# Minibinder mutations on a helical face of a DUF2383 protein

The binder covers a mostly helical surface of a DUF2383 domain-containing protein from Alphaproteobacteria. Acidic side chains border a hydrophobic patch, and the surface continues over a pair of alanines to a glutamine and a loop. The binder is a 92-residue minibinder that meets this face with helices 1 and 3.

Target sequence: MIDDATARNVRDAFDVIEEAYEFMLAYAAQGRRREGADGAGPSQIRRFLQRFRSATESLTSLLEGIPDDDAGGAFRERWLTDIQAVQSVIDMLLAQPSITSEMIDNTNGLIVMRSLLTELFFADQVMLPKR

Starting binder sequence: SHKEFLKEQVDYIDDAVKRFAEAAEKAKGAGGVEELKVEADKVEGEVRDAAAKLKAVVNSEHRHEYWTAVEELQAHIYAFQKGLDKAEELAS

Folding the sequences together gives this model.
Amino acid sequence: MIDDATARNVRDAFDVIEEAYEFMLAYAAQGRRREGADGAGPSQIRRFLQRFRSATESLTSLLEGIPDDDAGGAFRERWLTDIQAVQSVIDMLLAQPSITSEMIDNTNGLIVMRSLLTELFFADQVMLPKR
Amino acid sequence: SHKEFLKEQVDYIDDAVKRFAEAAEKAKGAGGVEELKVEADKVEGEVRDAAAKLKAVVNSEHRHEYWTAVEELQAHIYAFQKGLDKAEELAS
Repeated sequence: MIDDATARNVRDAFDVIEEAYEFMLAYAAQGRRREGADGAGPSQIRRFLQRFRSATESLTSLLEGIPDDDAGGAFRERWLTDIQAVQSVIDMLLAQPSITSEMIDNTNGLIVMRSLLTELFFADQVMLPKR
Repeated sequence: SHKEFLKEQVDYIDDAVKRFAEAAEKAKGAGGVEELKVEADKVEGEVRDAAAKLKAVVNSEHRHEYWTAVEELQAHIYAFQKGLDKAEELAS
């Protein structure tokens, strides 16, 4: 049902999300009480959160283009709902004047963050065509 | 990539260990500093062991093995960082 081009695009978004989440885990461990300067542009934590946010937009568009079926519809609805929650969390973090390690640690503790990753792992094995 | 992530974590802990040694030297004689040094040595070993485990699964087809190892590594780095923060407080 899902064609190869769509599957590649979902997997590309998944890779971006995994990389961002790796950085978030590392950032949370570092004990930063303020974000720190990284030159003229946005900090690394903001760059990874922005990439994460963009990848979720790509996922939303791709998932909304897939025809519903009985077996997959409820999973897809849950997945889209979780994406929306993660987008809101990222937007709230990006609105902060300084993103601390404690903020990211608490974000990493939200069940929806883990649910999104688990949904991606499941989809890669069960929904997407084999490579 | 996963290999690049692992390298970045090892570089971070190498630097954190150096920062700890500097802070502990500045705090020489302060109460509790010798206990922090003993704990830091233990936790560094745990970080190094977790990093070796992550290296062993960096190419695993089982994503859960990789992510379990990443989370374990980060828990030990967090523990080391707490000790480093305390040493830097004593040194300030």

All structures and binding outcomes here are computed, and none comes from a measurement. Each step mutates the parent sequence, meaning the best design up to that point, and is compared with it.

## Around target E22

Step 1 is F5R, in binder helix 1, where F5 rests against target E22 and A26. Modeling suggests that the binder loses affinity, so the parent sequence stays. R5 forms a salt bridge with target E19 and touches E22, F23 and F48, but leaves A26. Binder R63 also loses its salt bridge to target D124. The new charge pair probably does not make up for these losses.

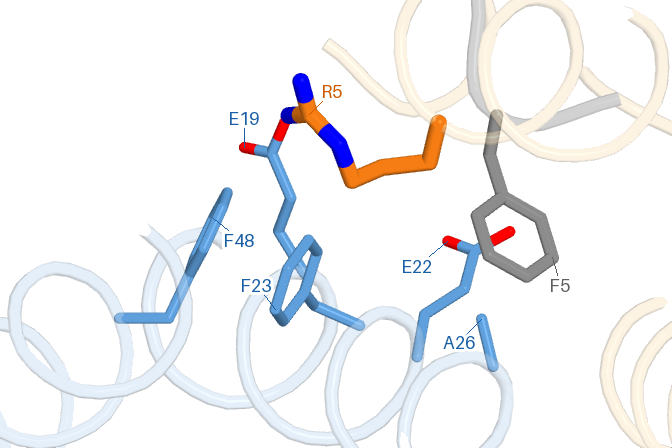
F5R with target E19, E22, F23, A26 and F48, showing the old side chain in gray, the new one in orange and target residues in blue. Dashes in these pictures mark polar contacts in a single prediction; the text goes by what most predictions agree on, which may be fewer bonds.

Step 2, F5M, replaces the same ring over target E22 and A26 with a flexible hydrophobic chain. The result is predicted to be a far looser binder than the parent sequence. No reliable bound arrangement emerges, so contacts cannot explain the loss, but hydrophobicity alone seems insufficient here.

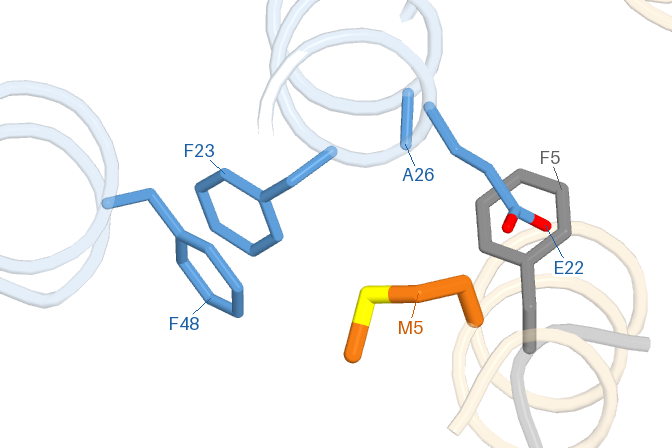
F5M with target E22, F23, A26 and F48.

Step 3 is Y66H, in helix 3, where the tyrosine lies against target E22 and hydrogen bonds to it. Predicted affinity goes down, and Y66 stays. Histidine keeps the hydrogen bond but not the packing, which suggests that the larger ring contributes by covering the glutamate side chain.

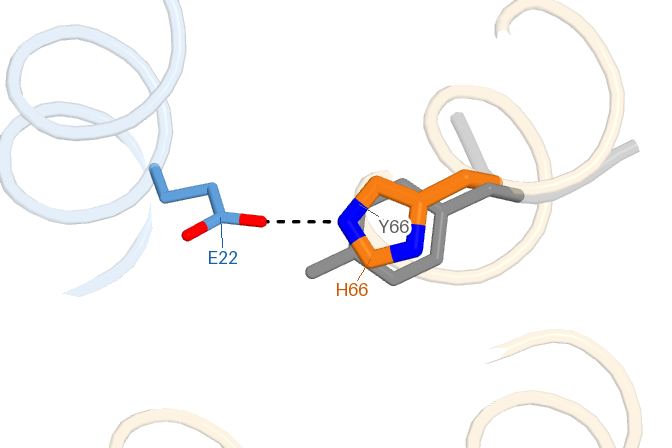
Y66H with target E22.

## From target F121 to Q30

Step 4, H64Q/Y78G, changes two distant sites on helix 3. H64 has no lasting target contact, while Y78 leans on target A29. In terms of predicted binding, the pair is an improvement, and both mutations enter the parent sequence. Q64 hydrogen bonds to target R114 and packs against F121, whereas G78 only grazes A29. The glutamine contacts are a plausible source of the gain, but neither mutation is tested alone.

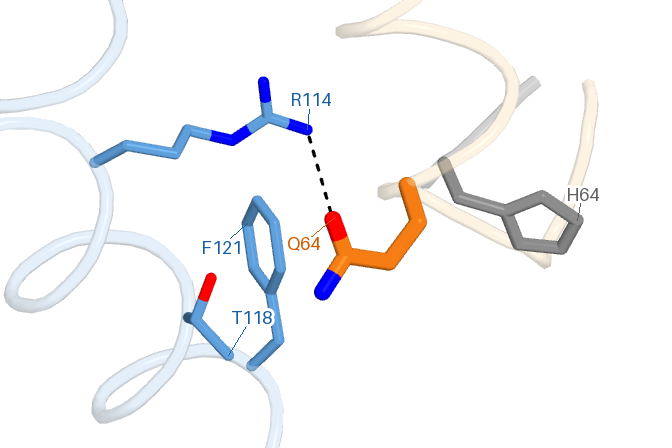
H64Q with target R114, T118 and F121.

Step 5 is Y12Q, in helix 1, where the tyrosine sits against target Q30. Modeled binding shows a large loss relative to the parent sequence. Q12 makes only glancing contact with target A26, A29 and Q30, and binder W67 loses contact with target F121. Glutamine is polar too, but apparently cannot reproduce the fit of tyrosine.

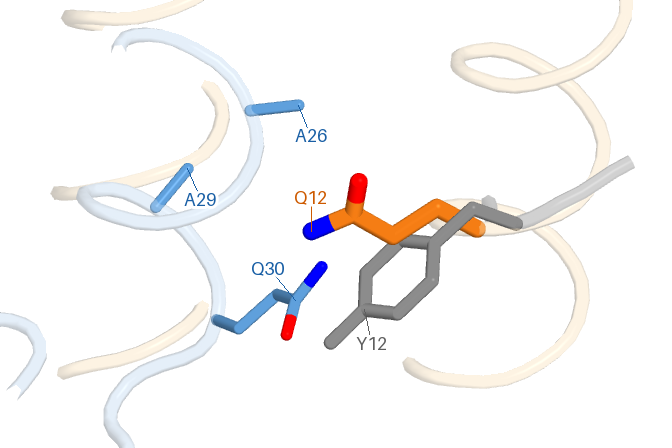
Y12Q with target A26, A29 and Q30.

Step 6, F5V/Q74N, shortens a side chain on each helix. F5 covers target E22 and A26, and Q74 covers L25 and A26. Modeling suggests that the binder loses a great deal of affinity. V5 touches target E22 and F23, and N74 shifts to A29. Binder Q9 picks up A26, but Q64 loses its bond to target R114, and both Q64 and W67 come away from F121. The binder seems to settle differently, and the effect cannot be assigned to either mutation.

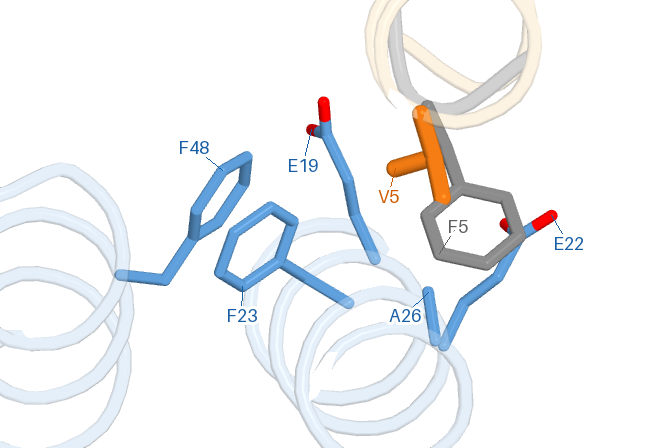
F5V with target E19, E22, F23, A26 and F48, with the old binder overlaid on the new pose.

Step 7, Y12F, removes just the hydroxyl from the ring beside target Q30. This variant is predicted to bind far more loosely than the parent sequence. F12 still lies against Q30, so the contacts leave the loss unexplained. Together with Y12Q, it suggests that the position needs both the ring and its hydroxyl.

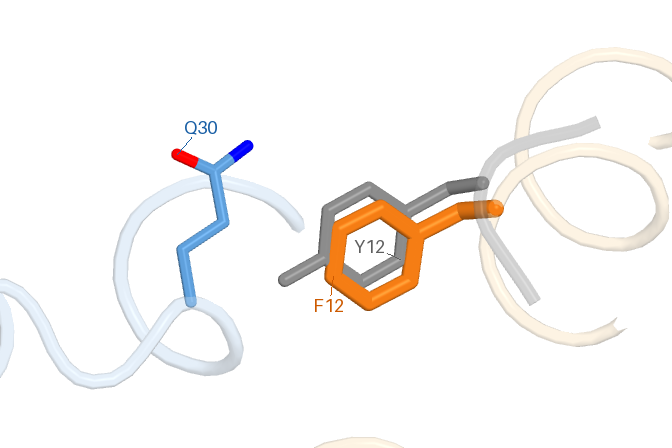
Y12F with target Q30.

## The hydrophobic patch and its edges

Step 8 is W67V/E71Q, in helix 3. W67 hydrogen bonds to target E18 and spreads across E18, Y21, E22, L25 and F121. E71 forms a salt bridge with target R114, hydrogen bonds to Y21 and touches L25. Predicted affinity falls sharply. V67 reaches only Y21 and F121, while Q71 keeps the Y21 and L25 contacts without the salt bridge. Binder Q64 also loses its bond to R114. The smaller side chain, the missing charge or both may be responsible.

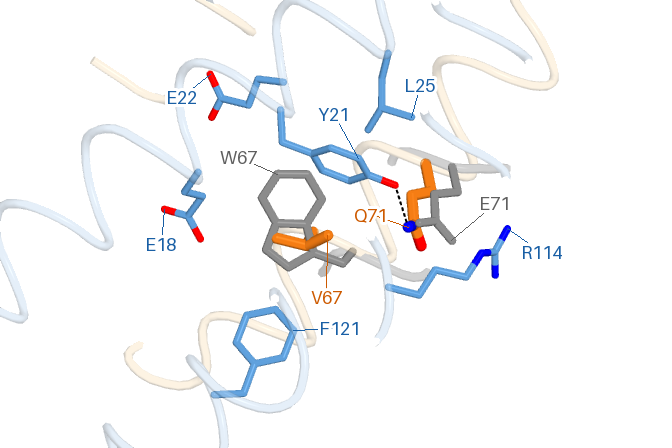
W67V/E71Q with target E18, Y21, E22, L25, R114 and F121.

Step 9 is D85Y, far along helix 3, where the aspartate just brushes G31 in the target loop. For predicted binding, this is a setback. Y85 packs against G31 and hydrogen bonds to the backbone of target Q30 and G31. These added contacts do not account for a loss, and the aspartate's charge may be worth more than they are.

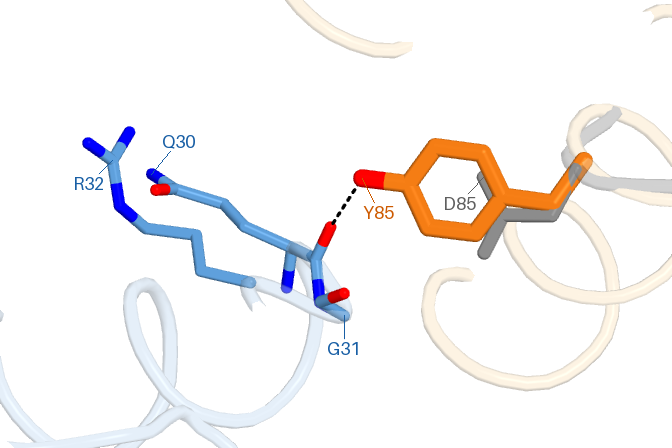
D85Y with target Q30, G31 and R32.

Step 10, F5N, puts a small amide in place of the ring over target E22 and A26. Computed binding is far weaker than for the parent sequence. The variant cannot be placed on the target with confidence. As with the other replacements of F5, a likely cause is the loss of a broad, rigid aromatic face.

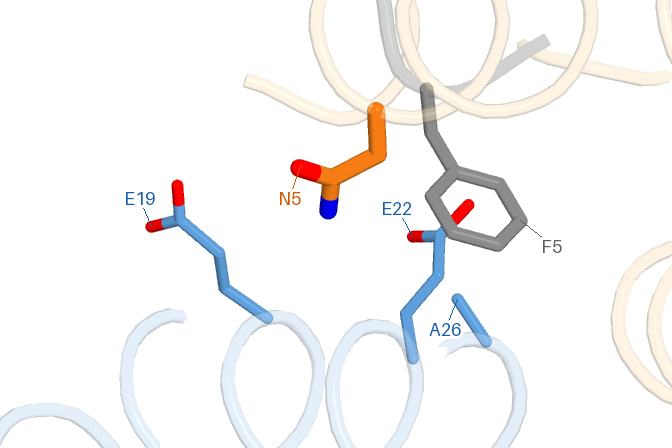
F5N with target E19, E22 and A26.

Step 11, Q64Y/E71T, changes both binder partners of target R114. Q64 also touches target F121, and E71 contacts Y21 and L25. Modeling suggests a large drop in affinity. Y64 keeps only F121, and T71 hydrogen bonds to R114 without the salt bridge or the Y21 and L25 contacts. Farther away, binder Y12 slips from target Q30 to A29. Both variants that replace E71 fare badly, which hints that its charge matters, although each carries a second mutation.

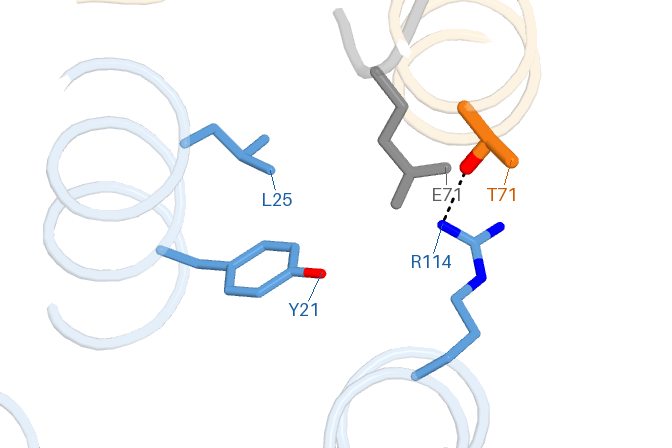
E71T with target Y21, L25 and R114.

Step 12, D85L, places a hydrophobic side chain where the aspartate skims target G31. The resulting binder is expected to be much looser than the parent sequence. L85 also hardly reaches G31, so direct contacts offer no explanation. Both replacements of D85 remove a negative charge, which might be favorable near the target arginines that follow G31.

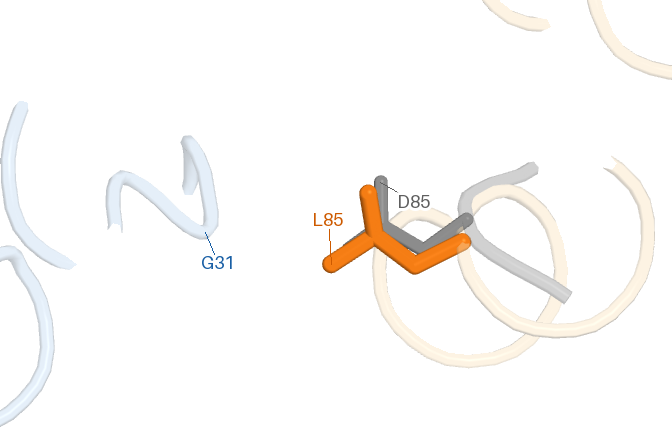
D85L with target G31.

## Around target E18 and Y21

Step 13, W67Y, puts a smaller aromatic where tryptophan spans target E18, Y21, E22, L25 and F121. Predicted affinity goes down. Y67 keeps most of that packing but loses L25 and the hydrogen bond to E18. Tyrosine may retain the constraints of a flat ring while giving up part of what tryptophan offers.

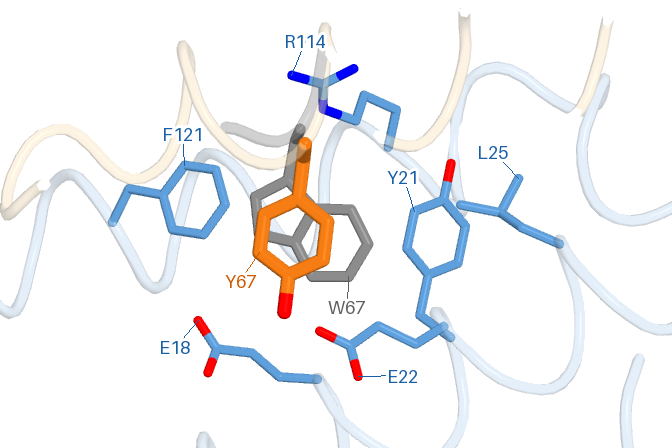
W67Y with target E18, Y21, E22, L25, R114 and F121.

Step 14, W67I, exchanges the same tryptophan, with its broad packing and its bond to target E18, for a branched aliphatic residue. In terms of predicted binding it is an improvement, and W67I joins the parent sequence. I67 fits against target E18, Y21 and F121. Binder Y66 gains packing with target E22, as does E71 with Y21, although Q64 loses its bond to R114. A compact hydrophobic residue may let its neighbors sit closer, even though it touches less of the target itself.

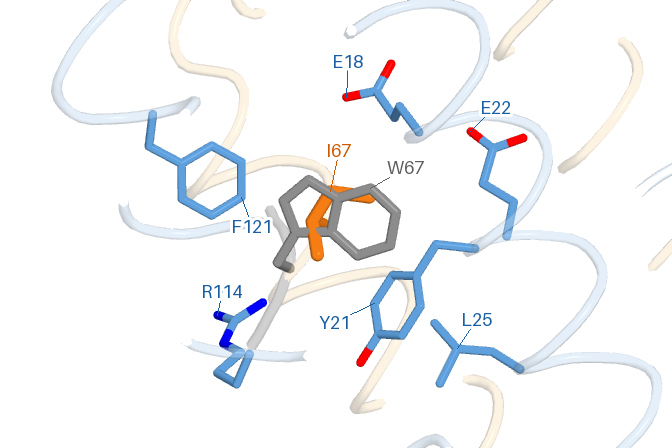
W67I with target E18, Y21, E22, L25, R114 and F121.

Step 15 is H2R, at the start of helix 1. In the current parent sequence, the histidine has only faint contact with target E18 and E22. Modeled binding shows a gain, and H2R is carried forward. R2 forms a salt bridge with E18. Binder E61 gains a backbone hydrogen bond to target Q125, while I77 eases off target A29. A long, positively charged side chain probably suits this acidic edge better than a shorter, mostly neutral histidine.

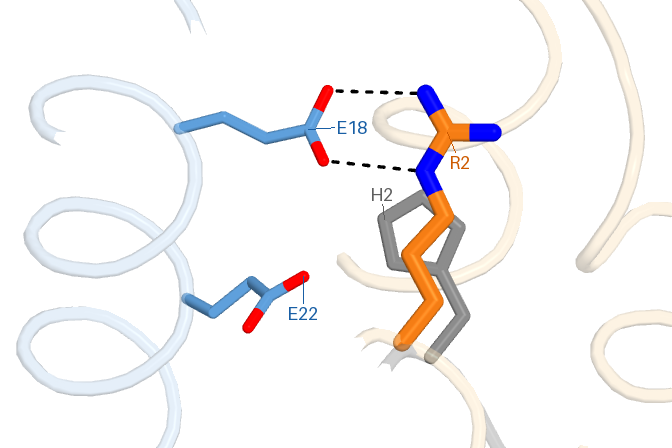
H2R with target E18 and E22.

## Helix 3, from target A29 to F121

Step 16 is I77T, at a position that now only grazes target A29. Modeling suggests that the binder retains its affinity, and the parent sequence keeps I77. T77 does pack against A29, but this small peripheral contact appears to count for little.

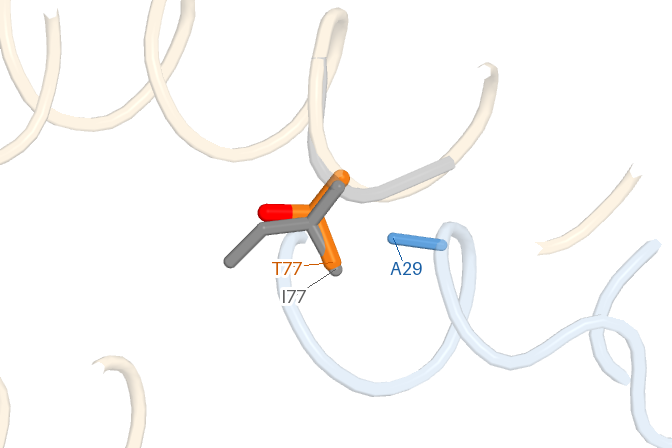
I77T with target A29.

Step 17, Q74E, adds a charge to the side chain lying over target L25 and A26. The variant is predicted to bind about as tightly as the parent sequence and is not carried forward. E74 keeps both contacts, and binder I77 returns to target A29. The length and shape of this side chain may matter more than its charge.

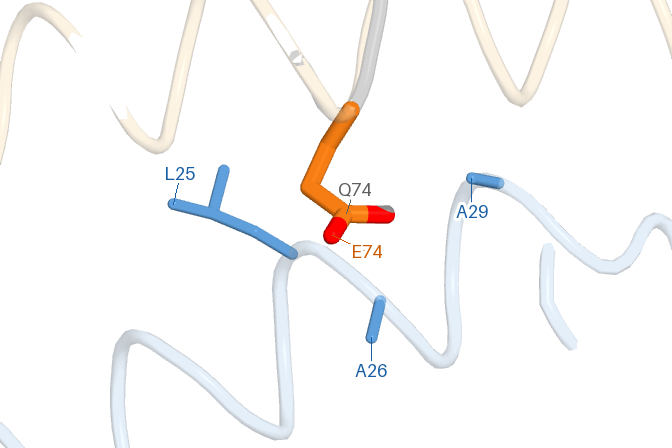
Q74E with target L25, A26 and A29.

Step 18, I67E, puts an acid where isoleucine meets target E18, Y21 and F121. Predicted affinity drops steeply. There is no dependable bound structure to inspect. A likely reason is the cost of burying a carboxylate against two aromatic rings, next to the like charge of E18.

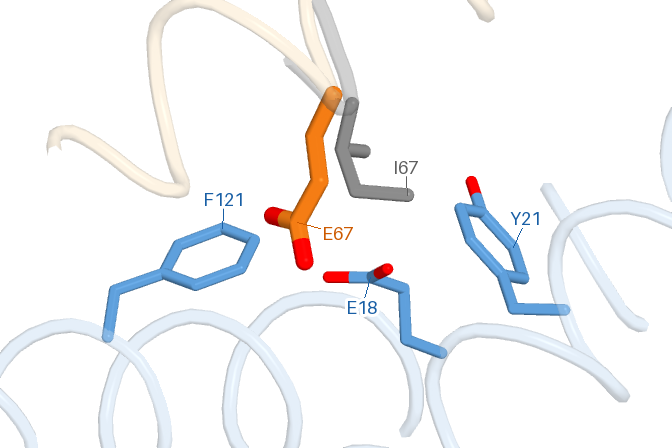
I67E with target E18, Y21 and F121, with the variant overlaid on the earlier design's pose.

Step 19, I67M, swaps the isoleucine against target E18, Y21 and F121 for an unbranched side chain. For predicted binding this is neither a gain nor a loss, and I67 stays. M67 touches the same residues, suggesting that the patch accepts more than one nonpolar shape.

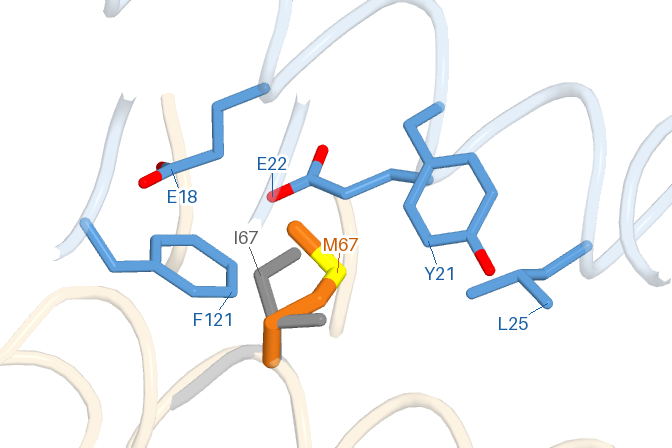
I67M with target E18, Y21, E22, L25 and F121.

## The whole interface

The best design is the one from step 15, carrying H2R/H64Q/W67I/Y78G. It is predicted to bind far better than the starting sequence, and its interface is modeled with confidence.

Final binder sequence: SRKEFLKEQVDYIDDAVKRFAEAAEKAKGAGGVEELKVEADKVEGEVRDAAAKLKAVVNSEHRQEYITAVEELQAHIGAFQKGLDKAEELAS

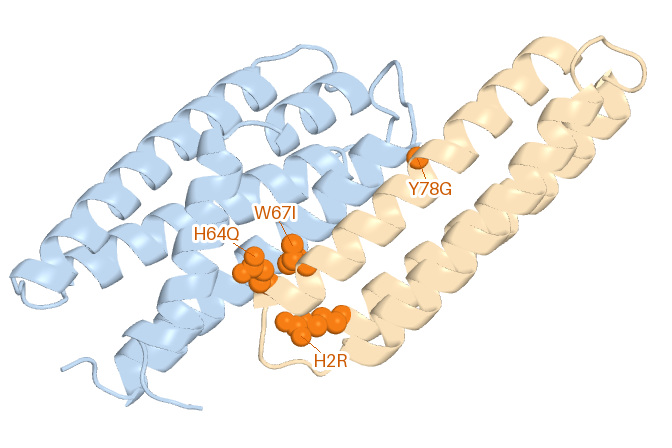
The final complex, with the target in pale blue, the binder in pale orange and side chains that differ from the start as orange spheres.

At the center of the interface, the predictions favor isoleucine or methionine at binder position 67, against target Y21 and F121. Tryptophan and tyrosine do less well there, and glutamate does much worse. Nearby, the favored design has Q64 on target F121, V70 on L25 and E71 paired with R114, although their separate contributions are untested, as is that of G78.

Along the acidic edge, the predictions favor arginine at position 2 to pair with target E18, and tyrosine at 66 to cover and hydrogen bond to E22. Binder R63, which is never mutated, adds salt bridges to target D15, E18 and D124. Helix 1 does best with phenylalanine at position 5, over target E22 and A26, and tyrosine at 12, against Q30.

Position 74 accepts glutamine or glutamate, and 77 accepts isoleucine or threonine. The predictions argue against replacing F5 with a nonaromatic residue, removing the Y12 hydroxyl, placing an acid at 67, or trading D85 for a bulky neutral side chain, even one that adds contacts.